Side-chain swaps in a nanobody against a UspA domain

The target is a UspA domain-containing protein from Sutterellaceae.

Target sequence: MAGVKVLVTTDGSNLSDKAIDTAIDLTKQLGGELIGMTSVVGEAPTGGFEAEDAAVRDRLAAISRKAAEKGVPCEVVAEHADAIWKGVLACAVRHDVSFIVMASRGLGSIGSFLLGSETQKVLHQVDRPVLIVR

Starting nanobody, numbered sequentially rather than by an antibody scheme: EVQVVESGGGLVQPGGSLRLSCAASGFASSSRFILIGWYRQAPGNQHERVAIIVGPSRTFYPDSVKGRFTISRDNAKNTGYLQMNSLKSEDTAVYYCATLLSGLEIPPRVYWGQGTQVTVSS

The two are predicted to dock like this:
Amino acid sequence: MAGVKVLVTTDGSNLSDKAIDTAIDLTKQLGGELIGMTSVVGEAPTGGFEAEDAAVRDRLAAISRKAAEKGVPCEVVAEHADAIWKGVLACAVRHDVSFIVMASRGLGSIGSFLLGSETQKVLHQVDRPVLIVR
Amino acid sequence: EVQVVESGGGLVQPGGSLRLSCAASGFASSSRFILIGWYRQAPGNQHERVAIIVGPSRTFYPDSVKGRFTISRDNAKNTGYLQMNSLKSEDTAVYYCATLLSGLEIPPRVYWGQGTQVTVSS
């Protein structure tokens, strides 16, 4: 039986870490499952996950560890696509997630009240709720 | 302050029907309901999720209630509903409404009501 699936995306920034914490807490309260992802522009590496850059692997491991500490079932994935926002949407569709949690801004963005360009593109194209963490 | 109040519980015979309501208030008009869920707990059991609606129309039900329970929402009234048909003694429990709210001044958060008793007496 499919339950609540929550998608959270990270780019390694401090704000995306807050989004991860929020997503874990909501998933636990709702009795759901967490999908942790990072979007990578380009083709998937030959050799699978072990061939991913260390930074990608470390980001995903951090999500998995935090979810395990809270007892939240979690799967992690590196989603490769032509653009960050495309990876987020593709992952959401493939896993049939209930809603998406993401930071308002990514790395290199200024100010906590501005939406980053990738977040704006997700919001424009998405067919399910997105919770923005500031 | 945000308040969530369930209503519509009661005593019913097997095969009967009840309609539960979940009314939410005390939040800014810019806040949005992301998810409304119904959970139940019988004595000695853990909480069981029995219906979820995400956004306007995406619904999820466990096999134990699928085909008998229907969740819906009325955004104009800030109210969620659970229609329970073909009730069985196994449906006897306290039913709780959970709402996930988010807005500009409110971080994403789940609000729970205090529960409404449903008793199906054989």

All structures and changes in binding here come from computation, not from measurement.

Design 1. Q: Which way does affinity for the target move when the starting nanobody, our first reference, takes the swap P107D? A: Upward, by prediction. Neither proline nor aspartate holds a steady contact with the target from this CDR3 position at this stage, but the binder's framework residue W112 gains a hydrogen bond to target Q29. Removing the proline ring may let the loop settle differently. P107D is carried forward, and this design becomes the reference.

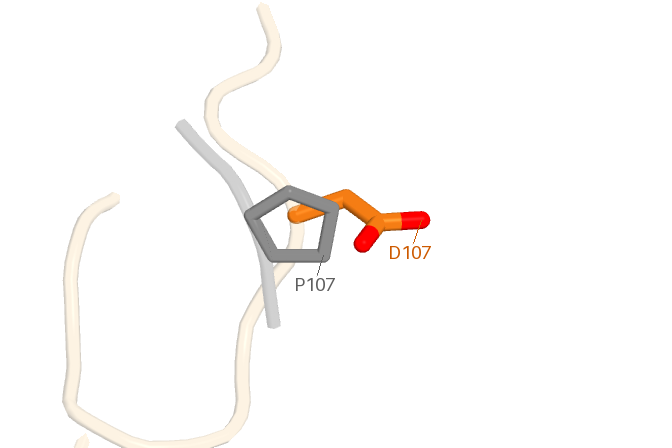
P107D, with the old side chain in gray and the new in orange; target residues, blue in close-ups, are too distant to appear here. The close-ups each come from a single predicted structure, whose polar contacts are dashed; the discussion ignores those that don't recur across predictions.

Design 2. Q: True or false: compared with the reference, L100F changes binding very little. A: False; predicted binding deteriorates sharply. In CDR3, L100 nestles against the hydrophobic target residues L26 and F99. With phenylalanine there, the nanobody cannot be placed on the target with confidence. The ring is hydrophobic too, so its greater bulk or flat shape is the likely difficulty.

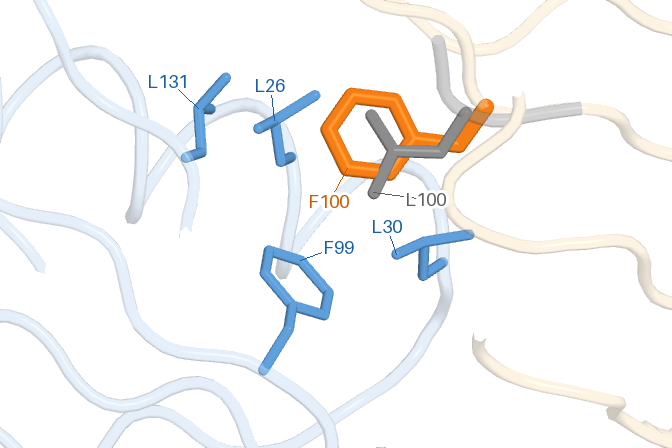
L100F with target residues L26, L30, F99 and L131.

Design 3. Q: Good or bad for binding: P108Y? A: Bad, according to the prediction. P108 in CDR3 rests on target T22 and L131. Tyrosine keeps both, reaches target L26 and I132, and hydrogen bonds to the I132 backbone, while binder W112 loses its hydrogen bond to target Q29. Making room for the ring may shift the rest of the interface, so added local contacts need not improve a design.

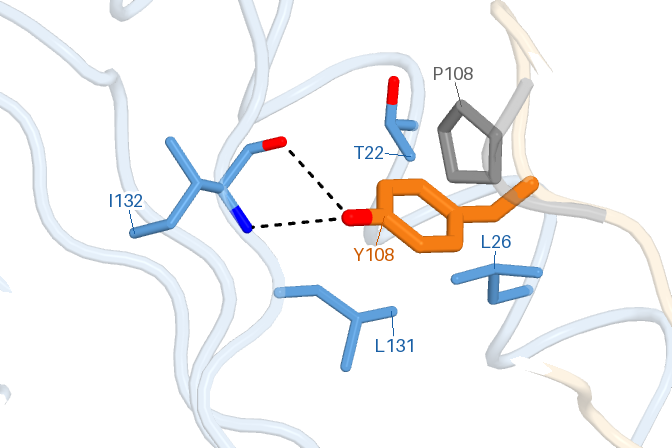
P108Y with target residues T22, L26, L131 and I132.

Design 4. Q: I'm tempted to drop L35A from the panel. Would that mean missing a better binder? A: Yes, keep it; it is predicted to bind better. L35 in CDR1 leans on target V4 and L30, whereas alanine makes no lasting contact. Elsewhere, binder F60 now meets target V4, and binder D107 meets target V133. In exchange, binder I34 leaves target F99, binder V54 leaves target P129, and binder R49 loses its hydrogen bond to the target's L30 backbone. The smaller side chain perhaps lets the nanobody seat more comfortably. The reference is now L35A+P107D.

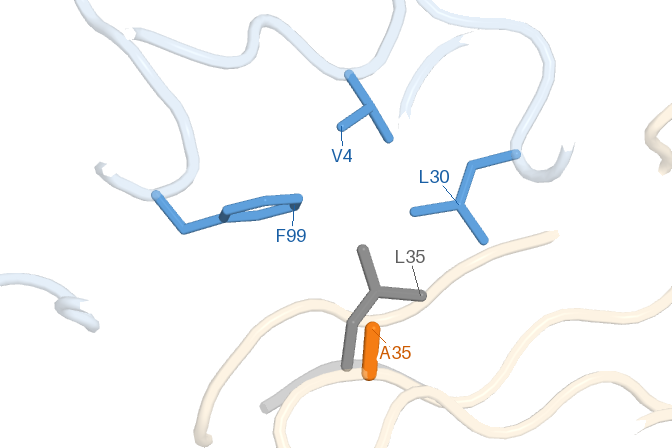
L35A with target residues V4, L30 and F99.

Design 5. Q: Does the L100G variant bind the target more tightly than the reference? A: No; modelled binding is far weaker. In the reference, L100 lies against target L26, F99 and L131, where a helix meets the strands. The glycine variant yields no reliable arrangement of the complex. With no side chain to offer, it presumably leaves this hydrophobic patch uncovered, and it may loosen CDR3 as well.

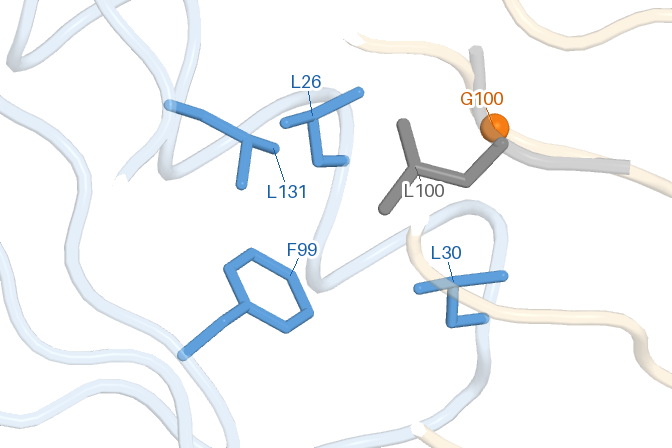
L100G laid onto the reference pose, with target L26, L30, F99 and L131.

Design 6. Q: In which direction does L100K take the affinity? A: Steeply downward, in the computation. Leucine's partners, target L26, F99 and L131, are all nonpolar, and no convincing bound position emerges for the lysine variant. Lysine has a long hydrocarbon stem, but burying its charged tip among these residues would probably be costly. Taken with phenylalanine and glycine, this suggests a site selective for both shape and chemistry.

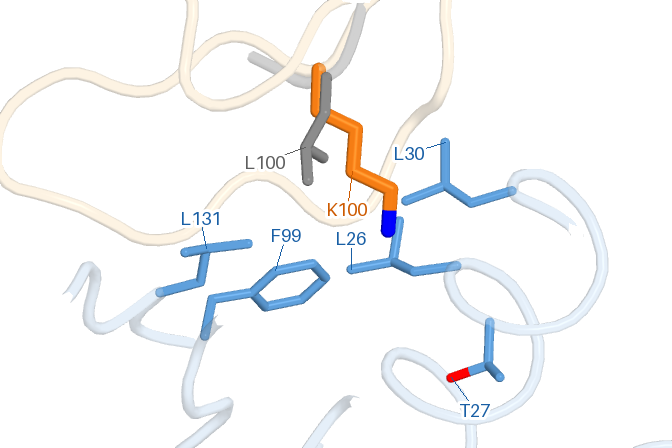
L100K laid onto the reference pose, with target L26, T27, L30, F99 and L131.

Design 7. Q: True or false: G103S makes little difference to binding relative to the reference. A: True, as predicted. G103 in CDR3 has no regular partner on the target, and serine only grazes target R134. The loop seems to have room for a small polar side chain here without gaining anything from it. The reference keeps glycine.

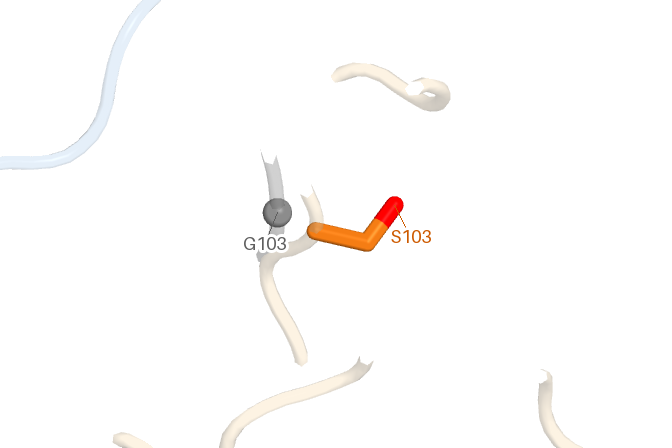
G103S, with no target residue near enough to be drawn.

Design 8. Q: Is I52F good or bad for binding? A: Neither; computed binding stays about level. Isoleucine and phenylalanine at this CDR2 position both cover target V4 and L30. Binder R49 picks up target V4 and regains its hydrogen bond to the L30 backbone, and binder V54 returns to target P129, but binder F60 comes away from V4. These shifts may roughly cancel, and I52 stays.

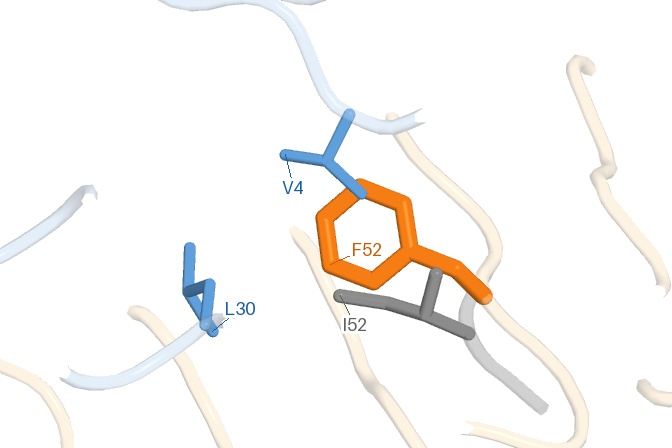
I52F with target residues V4 and L30.

Design 9. Q: Suppose I leave V54Q out of the panel. Do I miss a better binder? A: No, drop it; predicted binding declines greatly. V54 in CDR2 sits against S98 of the target, and with glutamine the binding geometry becomes too uncertain to read contacts from. A polar side chain might look a natural partner for serine, but the likelier reading is that this spot suits something compact and nonpolar.

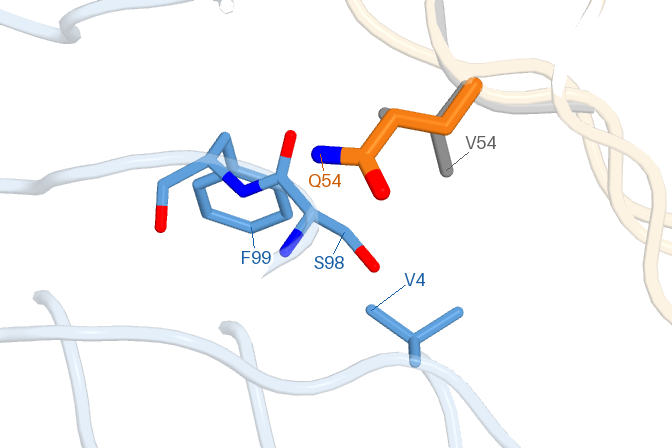
V54Q laid onto the reference pose, with target V4, S98 and F99.

Design 10. Q: Does V110S give a tighter hold on the target than the reference has? A: No; binding is expected to be much weaker. V110 in CDR3 presses on Q29 and L30 of a target helix, while the serine variant has no trustworthy placement. Trading valine's branched hydrocarbon for a small hydroxyl-bearing side chain probably removes nonpolar cover from that helix.

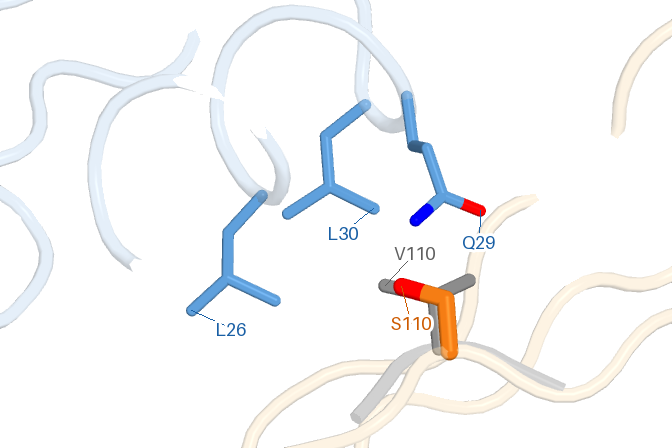
V110S laid onto the reference pose, with target L26, Q29 and L30.

Design 11. Q: Where does affinity go with P108L? A: A long way down, by prediction. Leucine touches the same target residues as proline, T22, L131 and V133, but its CDR3 neighbours lose their grip. Binder L104 gives up its backbone hydrogen bond to target R134. Binder D107, which in the current reference forms a salt bridge with target K18 and lies against target V133, loses both. Since tyrosine also does worse here, proline's rigid ring plausibly holds the loop in a shape that serves other residues.

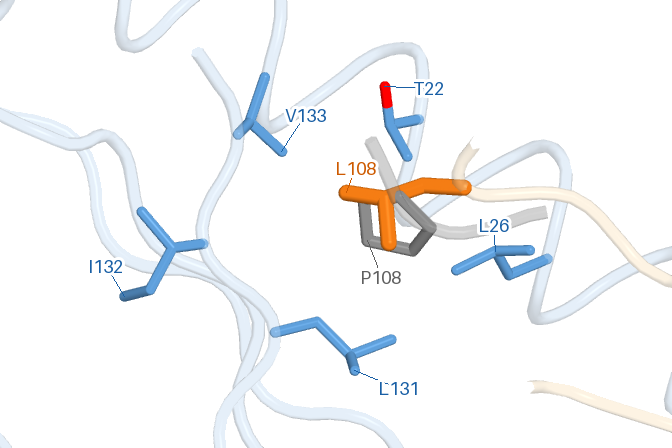
P108L with target residues T22, L26, L131, I132 and V133.

Design 12. Q: True or false: F33I leaves binding much as it is in the reference. A: False; modelled binding improves. Neither phenylalanine nor isoleucine at this CDR1 position engages the target consistently, so the contacts do not explain the gain. An effect on the shape of CDR1, next to the binder's contact residue I34, is one possibility. The swap is kept, making the reference F33I+L35A+P107D.

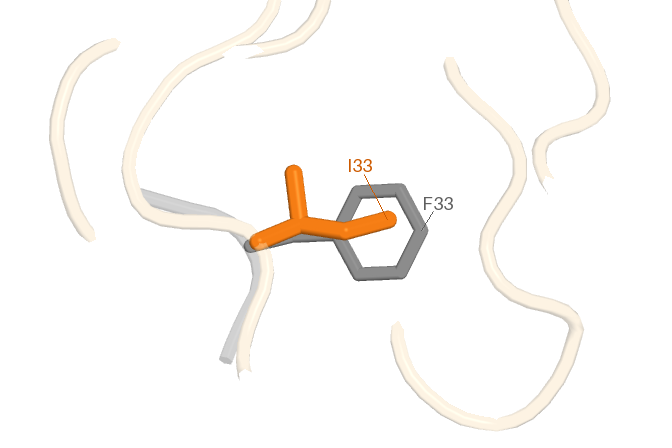
F33I, with no target residue close enough to show.

Design 13. Q: Good or bad for binding: I34L? A: Very bad, the prediction says. I34 in CDR1 spans target P129 and L131, whereas leucine keeps only L131. The two side chains have the same atoms and differ in where they branch. The loss therefore points to a need for isoleucine's particular shape, and it shows how much a conservative swap can cost.

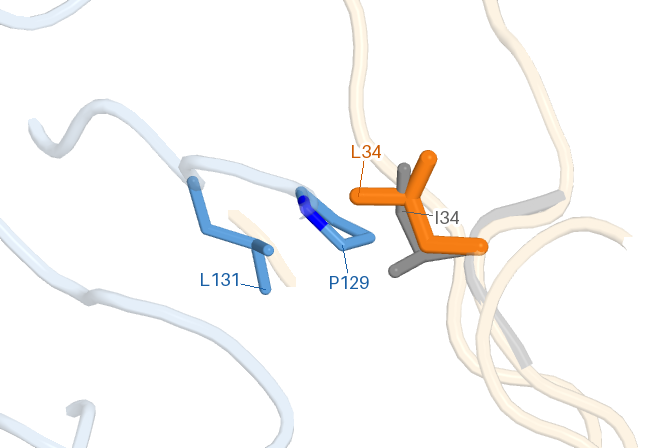
I34L with target residues P129 and L131.

Design 14. Q: I'm inclined to set F60H aside. Would I be passing over a better binder? A: No, it is predicted to bind about the same. F60 in CDR2 lies over target G3 and V4. Histidine does likewise and adds a hydrogen bond to target S98. That bond may merely replace one to water, which would bring little net benefit. The reference keeps F60.

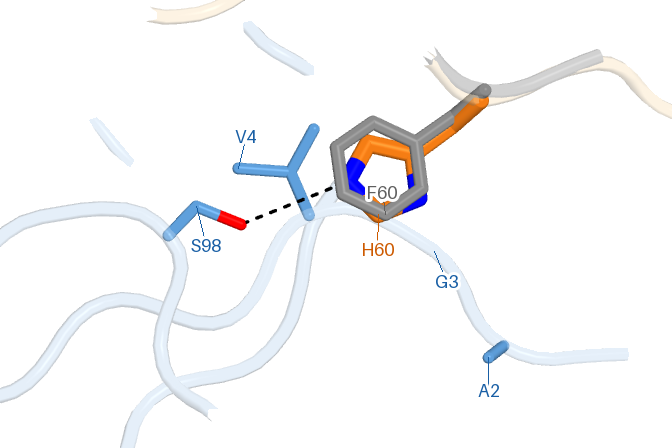
F60H with target residues A2, G3, V4 and S98.

Design 15. Q: With F60G, does the nanobody bind more tightly than the reference? A: No, computed binding is essentially unchanged. The ring's contacts with target G3 and V4 disappear, and glycine just brushes target M1 and A2. Meanwhile binder V54 reaches target P129 and binder P108 reaches target L26, which may compensate. With histidine also neutral, position 60 appears to touch the target without being essential. The swap is not carried forward.

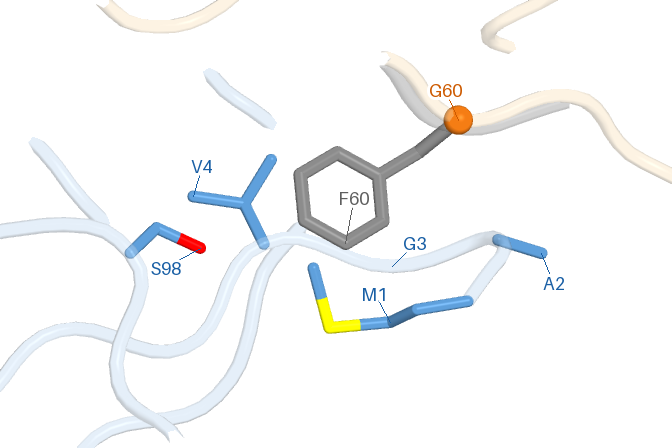
F60G with target residues M1, A2, G3, V4 and S98.

Design 16. Q: Which way does E105L move the affinity? A: Nowhere much; predicted affinity stays put. Neither glutamate nor leucine at this CDR3 position keeps in touch with the target. Exchanging a charge for a hydrocarbon probably matters little because the side chain has no partner to gain or lose. E105 remains.

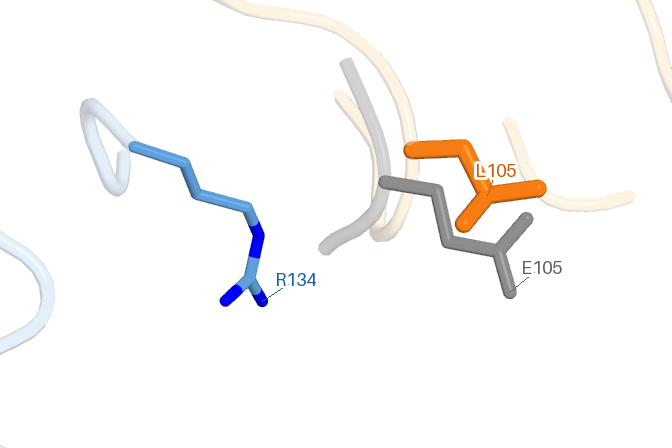
E105L with target residue R134.

The best design of the series is F33I+L35A+P107D, predicted to bind far better than the starting nanobody, and its interface is modelled with confidence.

Its sequence: EVQVVESGGGLVQPGGSLRLSCAASGFASSSRIIAIGWYRQAPGNQHERVAIIVGPSRTFYPDSVKGRFTISRDNAKNTGYLQMNSLKSEDTAVYYCATLLSGLEIDPRVYWGQGTQVTVSS

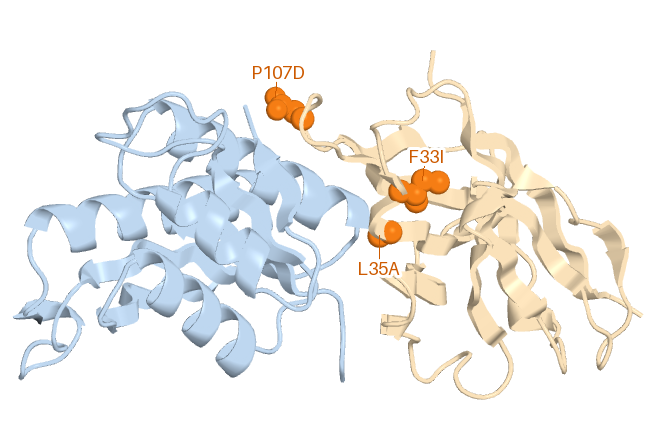
The whole final complex, with the target in pale blue, the binder in pale orange and the side chains that differ from the start as orange spheres.

So what does this target want from a binder? The predictions favor closely fitted nonpolar side chains over its helix and neighbouring strands. In CDR3, that means leucine at 100 against target L26, F99 and L131, proline at 108 against target T22, L131 and V133, and valine at 110 against target Q29 and L30. In the other loops, it means isoleucine at 34 on target P129 and L131, and compact valine at 54 on target S98. At binder position 52, either isoleucine or phenylalanine serves to cover target V4.

Polar contacts complete the modelled interface. Aspartate is favored over proline at 107, and in the best design it pairs with target K18 and hydrogen bonds to the target's R134 backbone. Binder R58 forms a salt bridge with target D96, binder W112 hydrogen bonds to target Q29, and binder Y39 and R49 bond to the target backbone at L30 and G31, though no swap tests these residues.

The predictions also favor alanine over leucine at binder position 35 and isoleucine over phenylalanine at 33, neither of which holds a steady contact, and they are indifferent to the swaps tried at 60, 103 and 105. They argue against an aromatic ring, a positive charge or a missing side chain at 100, polar replacements at 54 and 110, altered branching at 34, and larger residues in place of proline at 108, even when these keep or add contacts of their own.